# Side-chain substitutions in a minibinder against a YwpF family protein

An aspartate distinguishes this site on a YwpF family protein from Bacillaceae: it lies in a strand within reach of both helices of the starting 65-residue minibinder. Around it, the target's strands and an adjoining loop present a mixture of aliphatic, polar and charged side chains. Nothing here was measured experimentally; all structures and binding effects were computed.

Target sequence: MKTYRLFSLQVLQPHEKGVSQIEIPIQDGLIIDMEDHEKKWLIDAVINTDKVGIFEKCDKENGKLIIEAVITSENNYPATMVTKIRKITHLSDKVSILLDGLMVIRKDDIIDVILESIIDEGLTGKDLLQEFKIRKARRGENVQKVVENVYKQVEADQGLVFNKTTNTEENDKNKI

Starting binder sequence: SIEEVENLIQSLQDIIDYLKDQEALAEEAGDEERAEEIDSIIFDTMKAKLGAKFLLISLEEAAAN

Backbone model:
Amino acid sequence: MKTYRLFSLQVLQPHEKGVSQIEIPIQDGLIIDMEDHEKKWLIDAVINTDKVGIFEKCDKENGKLIIEAVITSENNYPATMVTKIRKITHLSDKVSILLDGLMVIRKDDIIDVILESIIDEGLTGKDLLQEFKIRKARRGENVQKVVENVYKQVEADQGLVFNKTTNTEENDKNKI
Amino acid sequence: SIEEVENLIQSLQDIIDYLKDQEALAEEAGDEERAEEIDSIIFDTMKAKLGAKFLLISLEEAAAN
């Protein structure tokens, strides 16, 4: 079990055309790699009471949230996770949120999305390589496509997230 | 008891909040070494708070059975 500082947290939601980002200002937070067979993560965050609504609605509906977390420092690659609410604890003037999470976007998945998109646009050779380098530096667009695919998968399968051992295997196989 | 663990979680949060204020004062004073020491204590206190949250979940599950 490895415990890291949570630097920032965003909620990613499907919207009309694409994915909208909701910034969740955190007062303090931890993110924990459980290092178990299920490859589970925990997200522990203290947030303002005016931001709790999206989490309370998700908890009440027993739903899932896709989040983007920056671990340890501002310069690290964002981690994208599908999460479920584990506990909401109301404190005197703030809220403590505990999430169960599974990693759903890895660096290799983003690379595949970028390359497929460039090929679909008809670029080849040196033009493909140059465009790949440019897009690889622009994470937001690539994350949007992967997040859209993950939400479609969640709607269709319902068992994609937080199934015990099978869920870990499913994430490796699904090129989401 | 559940209430005692809830009070512990609140107390640990109050300690974290106090230490964050002290870290900010050390940073304003240019005392980076003290700020780093305080930040380390904040991190350990956050881990203790997480442990207390798991204890609370355990106690609530036991009470439901």

Each design introduced substitutions into the running best binder and was compared with it.

## 1. Gln13His, Lys49Arg and Phe54Leu

In the first helix, Gln13 hydrogen-bonded to target Asp28 and packed against target Val46, Leu91 and Lys94. In the second, Lys49 formed a salt bridge with target Asp28, and Phe54 touched target Leu42 and Leu98.

Predicted affinity increased, and all three substitutions were carried forward. His13 retained target Leu91 and Lys94 and hydrogen-bonded to Asp93 in the same loop. Arg49 preserved the salt bridge, while Leu54 touched only target Leu42. A better fit to the loop may have contributed, but no substitution was tested alone.

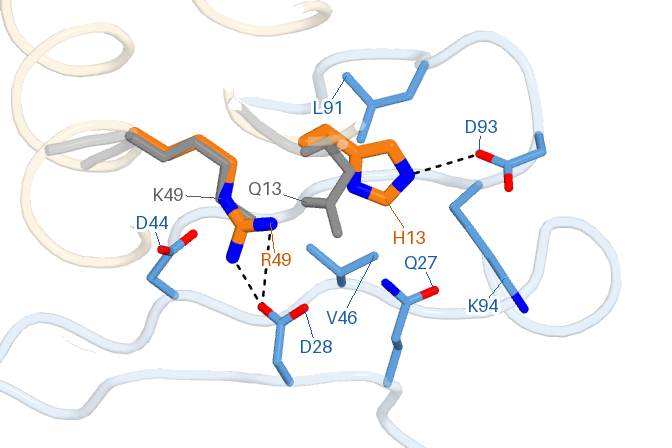
Gln13His and Lys49Arg near target Asp28, Leu91, Asp93 and Lys94, with old side chains gray, new ones orange and target residues blue. Each close-up shows one of several predicted models, with close polar atoms joined by dashes; the description keeps to bonds found in a majority of the models.

## 2. Gln10Val, Lys47Phe and Leu50Asn

Gln10 hydrogen-bonded to the side chain and backbone of target Ser92, Lys47 touched target Thr3, and Leu50 rested on target Leu30, Ile32 and Asp44.

The modelled interaction weakened. Val10 could not make those hydrogen bonds, Phe47 still touched target Thr3, and Asn50 bonded to target Asp44 but left the aliphatic residues. Lost loop bonding and lost hydrophobic packing were both plausible causes.

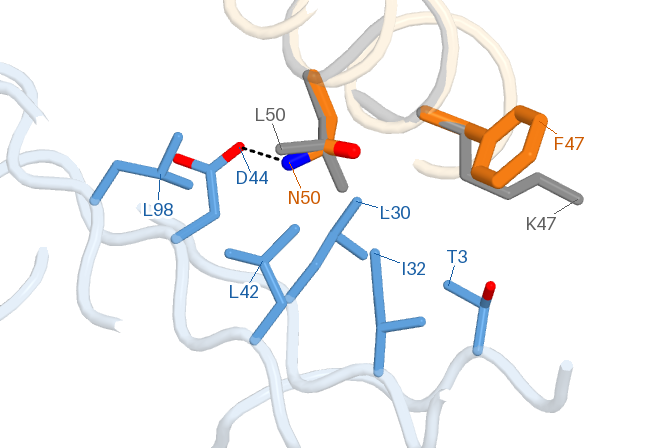
Leu50Asn and Lys47Phe near target Thr3, Leu30, Ile32 and Asp44, with the old binder superimposed on the new pose.

## 3. Ser58Glu

Ser58, in the second helix, had no persistent target contact. Its replacement was predicted to be harmless but was not retained. Glu58 also stayed clear, presumably leaving its charge in solvent.

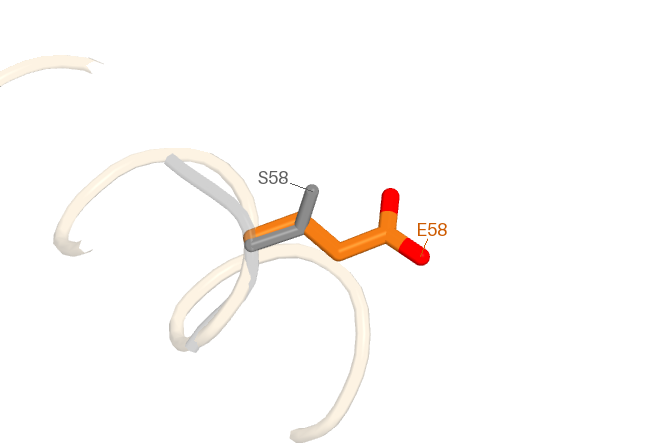
Ser58Glu, with no target residue close enough to draw.

## 4. Asp17Ser

Asp17 hydrogen-bonded to target Gln27 and lay near the like-charged target Asp93. Predicted affinity was essentially unchanged, and Asp17 stayed. Serine kept the bond without the charge, suggesting that any repulsion had cost little.

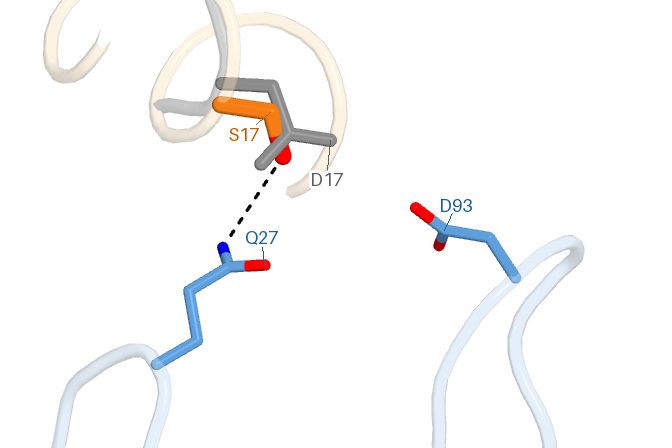
Asp17Ser beside target Gln27 and Asp93.

## 5. Arg49Leu, Leu54Tyr and Ile57Glu

Arg49 paired with target Asp28, Leu54 touched target Leu42, and Ile57 lay against target Arg86 and Lys87.

This design was far inferior by the score. Leu49 lost steady target contact, and Tyr54 still met target Leu42. Glu57 gained a salt bridge to target Arg86 but left Lys87. Removing the positive charge beside target Asp28 was a plausible, though unisolated, cause.

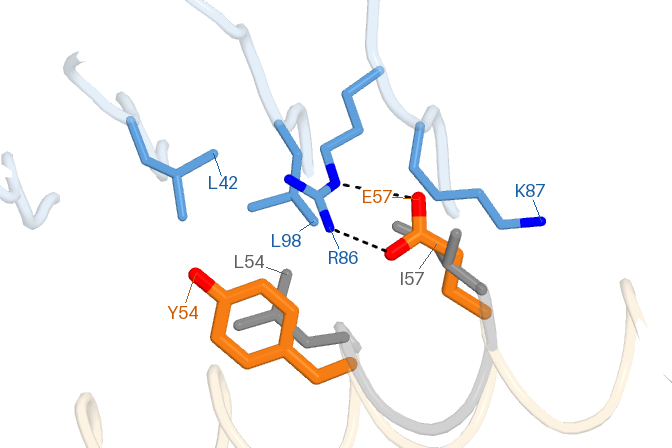
Ile57Glu and Leu54Tyr near target Leu42, Arg86 and Lys87.

## 6. Ser40Ala

Ser40, in the second helix, did not engage the target steadily. The modelled interaction held level, and serine was kept. Alanine likewise made no lasting contact, so the hydroxyl appeared dispensable.

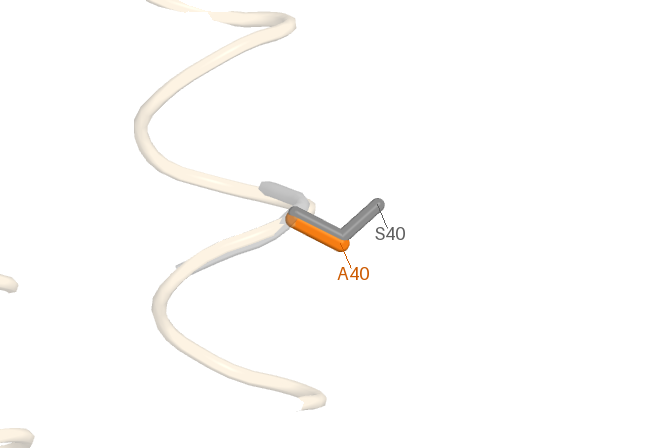
Ser40Ala, with no target residue within drawing distance.

## 7. Lys53Ile

Lys53, in the second helix, formed a salt bridge with target Asp44 and a hydrogen bond with target Ser96.

The substitution was predicted to be helpful and entered the running best. Ile53 only grazed target Asp44, Lys87, Thr89, Ser96 and Leu98. However, binder Arg49 now reached target Asp44, and binder Leu50 gained target Leu98. The benefit may have come through these neighbours, with arginine taking over the charge pairing while packing improved.

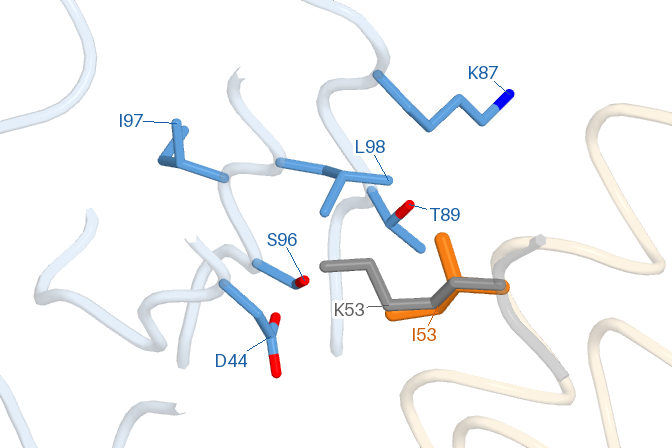
Lys53Ile among target Asp44, Lys87, Thr89, Ser96 and Leu98.

## 8. Ile16Val

Ile16, in the first helix, brushed target Asp28. Shortening it left predicted affinity about the same and was not adopted. Valine made similarly marginal contact, so the missing carbon probably mattered little.

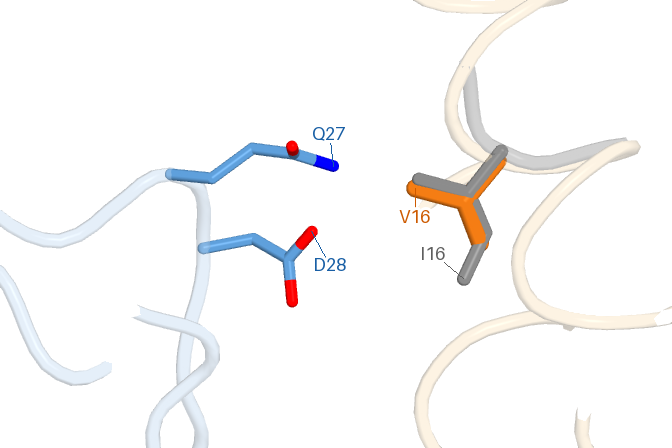
Ile16Val near target Gln27 and Asp28.

## 9. Lys20Leu

Lys20, in the first helix, hydrogen-bonded to the backbone of target Gln27 and touched target Asp28. The substitution was predicted to be harmless, and the running best stood. Leu20 simply packed on target Gln27, suggesting that the hydrogen bond was replaceable.

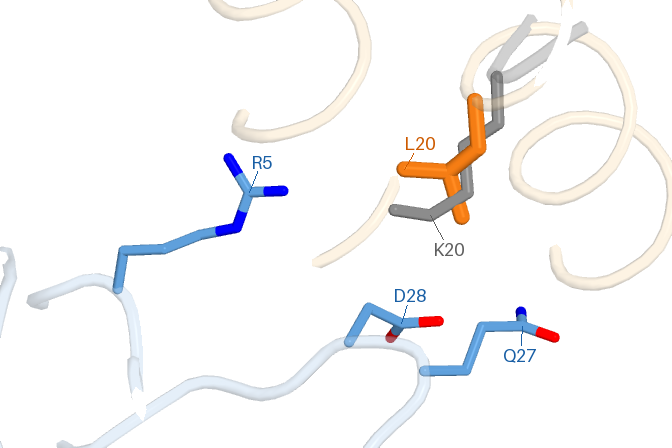
Lys20Leu beside target Gln27 and Asp28.

## 10. His13Arg

His13 lay against target Leu91 and Lys94 and bonded to target Asp93.

Predicted affinity was lower with arginine. Arg13 formed a salt bridge with target Asp28 and touched target Val46 and Leu91, but left Asp93 and Lys94. Binder Gln10 also lost its packing on the loop, and binder Asp17 its bond to target Gln27. The longer side chain may have disturbed more than its salt bridge repaid.

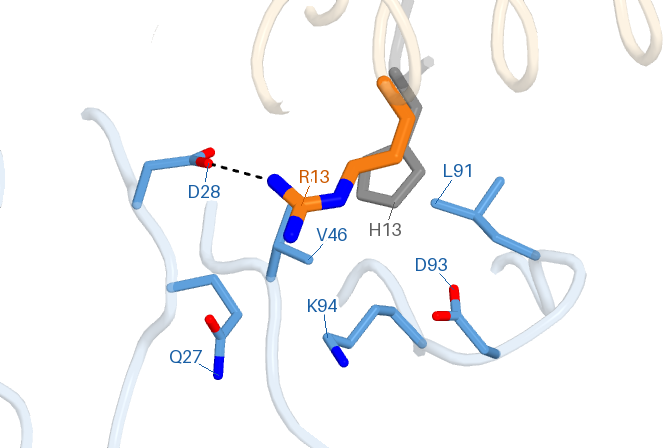
His13Arg near target Asp28, Val46, Leu91, Asp93 and Lys94.

## 11. Leu50Tyr, Ile53Leu and Leu56Ile

Leu50 packed against target Leu30, Ile32, Asp44 and Leu98. Ile53 lightly touched the nearby strands, and Leu56 grazed target Lys87.

Together, the substitutions were predicted to be harmful. Tyr50 reached target Leu42 but lost Leu30 and Asp44, Leu53 no longer brushed target Lys87 or Leu98, and Ile56 settled against target Lys87. The ring may have fitted poorly, although its effect was not separated from the others.

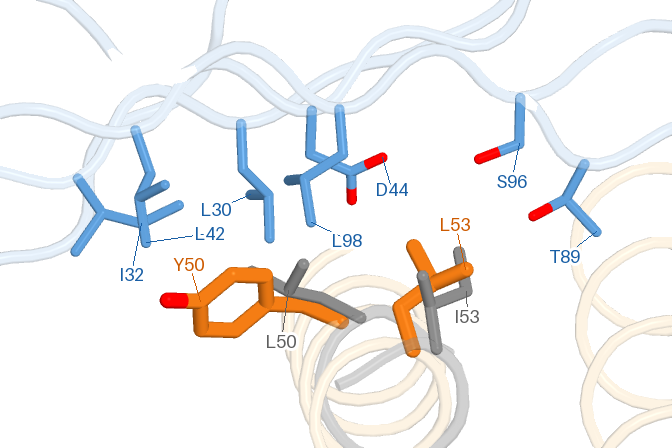
Leu50Tyr and Ile53Leu near target Leu30, Ile32, Leu42, Asp44 and Leu98.

## 12. Glu60Arg

Glu60, late in the second helix, formed a salt bridge with target Lys87. Predicted affinity decreased. Arg60 put a positive charge beside that lysine, probably turning attraction into repulsion, and binder Leu50 also lost contact with target Leu98.

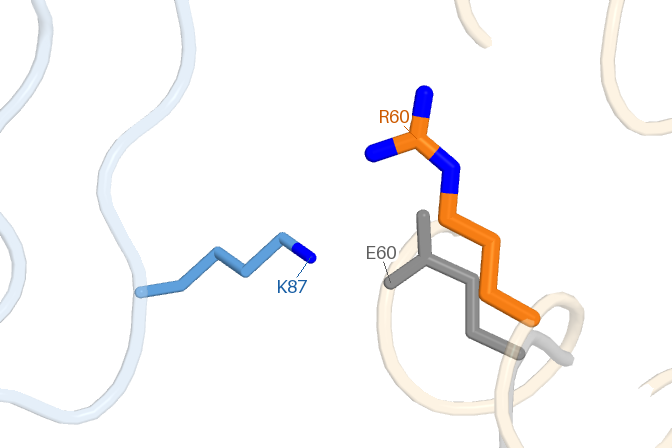
Glu60Arg beside target Lys87.

## 13. His13Gln, Glu23Lys and Arg49Lys

His13 engaged the target loop, Glu23 had no steady partner, and Arg49 paired with target Asp28 and Asp44.

The design was comparable by the score and was set aside. Gln13 bonded to target Asp28, Lys23 remained free, and Lys49 lost both salt bridges. New salt bridges from binder Asp17 to target Lys94 and binder Lys20 to target Asp28 may have compensated. Restoring the starting residues at 13 and 49 thus carried no evident net penalty in this context.

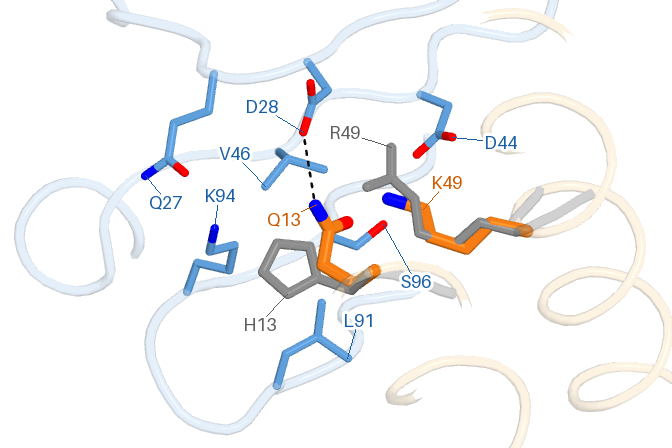
His13Gln and Arg49Lys near target Asp28, Asp44, Leu91 and Lys94.

## 14. His13Ile, Phe43Trp and Met46Tyr

His13 bonded to target Asp93. In the second helix, Phe43 covered target Thr3, Arg5 and Leu30, while Met46 lay over target Asp28, Gly29 and Leu30.

The modelled interaction became much weaker. Ile13 touched only target Val46, Trp43 added target Tyr4, and Tyr46 lost target Gly29. Binder Asp39 also lost its backbone hydrogen bond to target Arg5. Detachment of position 13 from the loop, or crowding by the larger rings, could have been responsible.

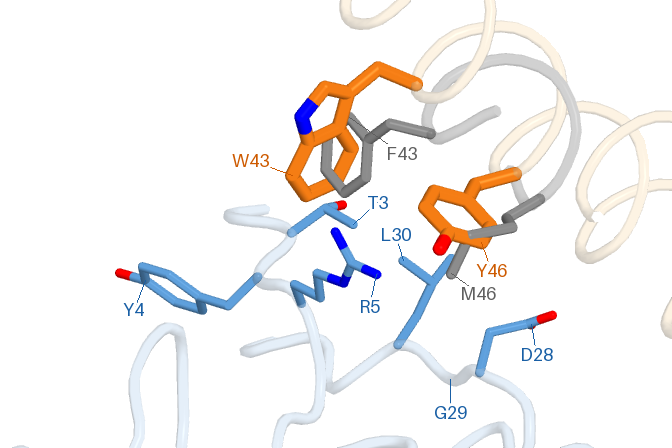
Phe43Trp and Met46Tyr over target Thr3, Tyr4, Arg5, Asp28, Gly29 and Leu30.

## 15. Ile15Arg

Ile15, in the first helix, made no regular target contact. Predicted affinity hardly moved, and isoleucine remained. Arginine found no partner either, consistent with a position outside the interface.

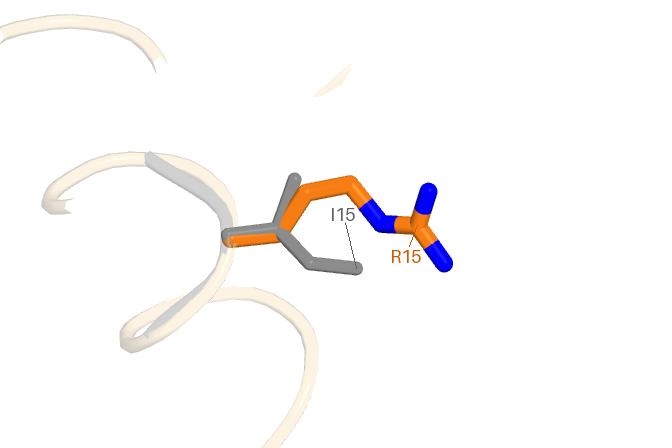
Ile15Arg, with no target residue near enough to show.

## 16. Ile9Lys, Phe43Gly and Leu50Phe

Ile9 grazed target Thr89 and Leu91, while Phe43 and Leu50 both packed on target Leu30 and nearby strand residues.

Predicted affinity was far lower. Lys9 gained a hydrogen bond to the backbone of target His90, and Phe50 added target Leu42, but Gly43 only skimmed target Arg5. Binder Arg49 also lost its salt bridge with target Asp44. Glycine removed a broad packing surface and tends to destabilize helices, making it a likely but unconfirmed cause.

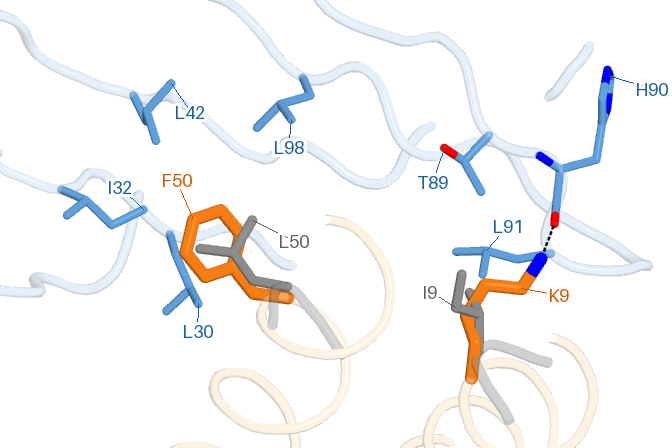
Leu50Phe and Ile9Lys near target Leu30, Ile32, Leu42, His90 and Leu91.

## 17. Lys20Gln

Lys20 bonded to the backbone of target Gln27. Glutamine was predicted to be neutral and was not carried forward. It kept that bond and also reached the side chain of target Gln27, again suggesting that position 20 did not require a charge.

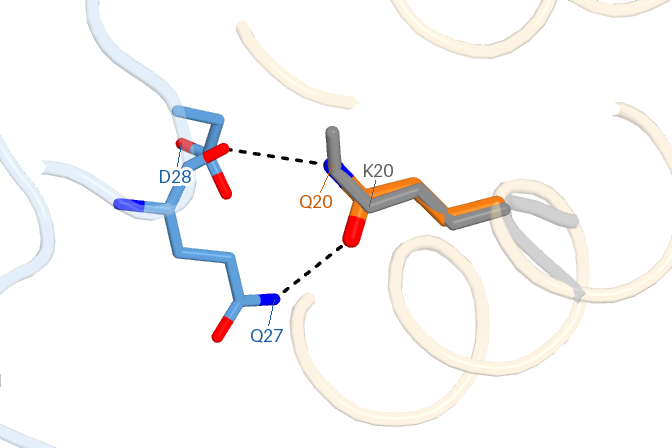
Lys20Gln beside target Gln27 and Asp28.

## 18. Gln10Leu, Leu50Phe and Glu60Asp

Gln10 bonded to target Ser92, Leu50 occupied the aliphatic patch beside target Asp44, and Glu60 paired with target Lys87.

The result was inferior by the score. Leu10 touched only target Leu91, Phe50 exchanged target Asp44 for Leu42, and Asp60 preserved the salt bridge. Lost loop hydrogen bonds or the bulk at position 50 could have explained the decline.

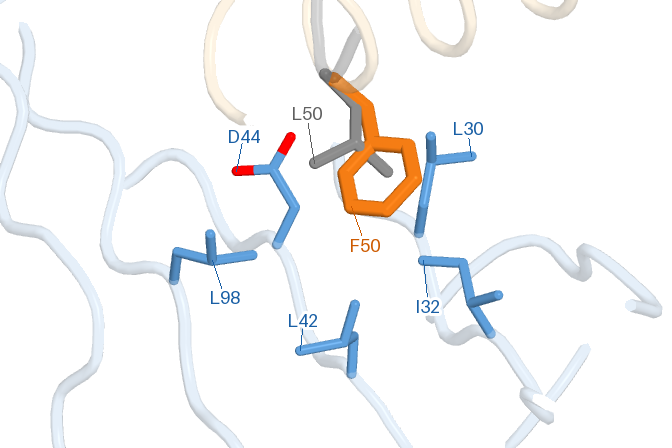
Leu50Phe among target Leu30, Ile32, Leu42, Asp44 and Leu98.

## The resulting binder and the preferences of the site

Design 7 was the best overall, carrying Gln13His, Lys49Arg, Lys53Ile and Phe54Leu. It was far superior to the starting binder by the score, and its interface was predicted with confidence.

Final binder sequence: SIEEVENLIQSLHDIIDYLKDQEALAEEAGDEERAEEIDSIIFDTMKARLGAILLLISLEEAAAN

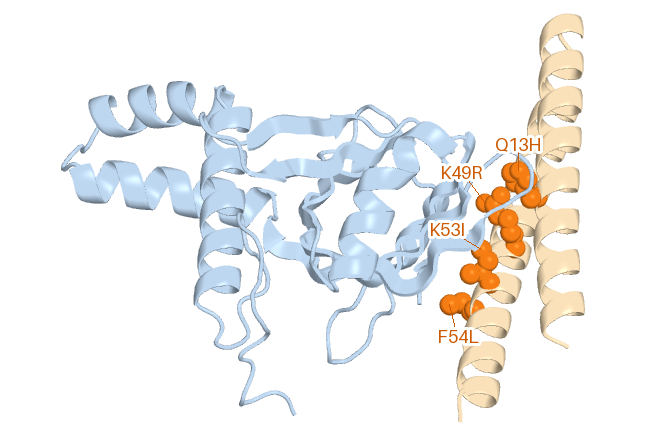
The final complex, with the target pale blue, the binder pale orange and side chains differing from the start as orange spheres.

The predictions favored a hydrophobic face on the binder's second helix, with Phe43, Met46 and Leu50 around target Leu30 and Ile57 against target Arg86 and Lys87. Designs with glycine or tryptophan at 43, or asparagine or an aromatic ring at 50, fared worse, though always with other substitutions present. Isoleucine at 53 in place of lysine was the only improvement isolated.

Around this face, the predictions favored a basic residue at binder position 49, near target Asp28 and Asp44, and glutamate at 60, opposite target Lys87. At the target loop, they favored hydrogen-bonding side chains: glutamine at binder position 10 and histidine or glutamine at 13. The support for 10 and 49 came only from combined substitutions. Binder positions 15, 16, 17, 20, 40 and 58 tolerated the replacements tried. The clearest substitutions to avoid were arginine at 13 and at 60, each predicted to be harmful on its own.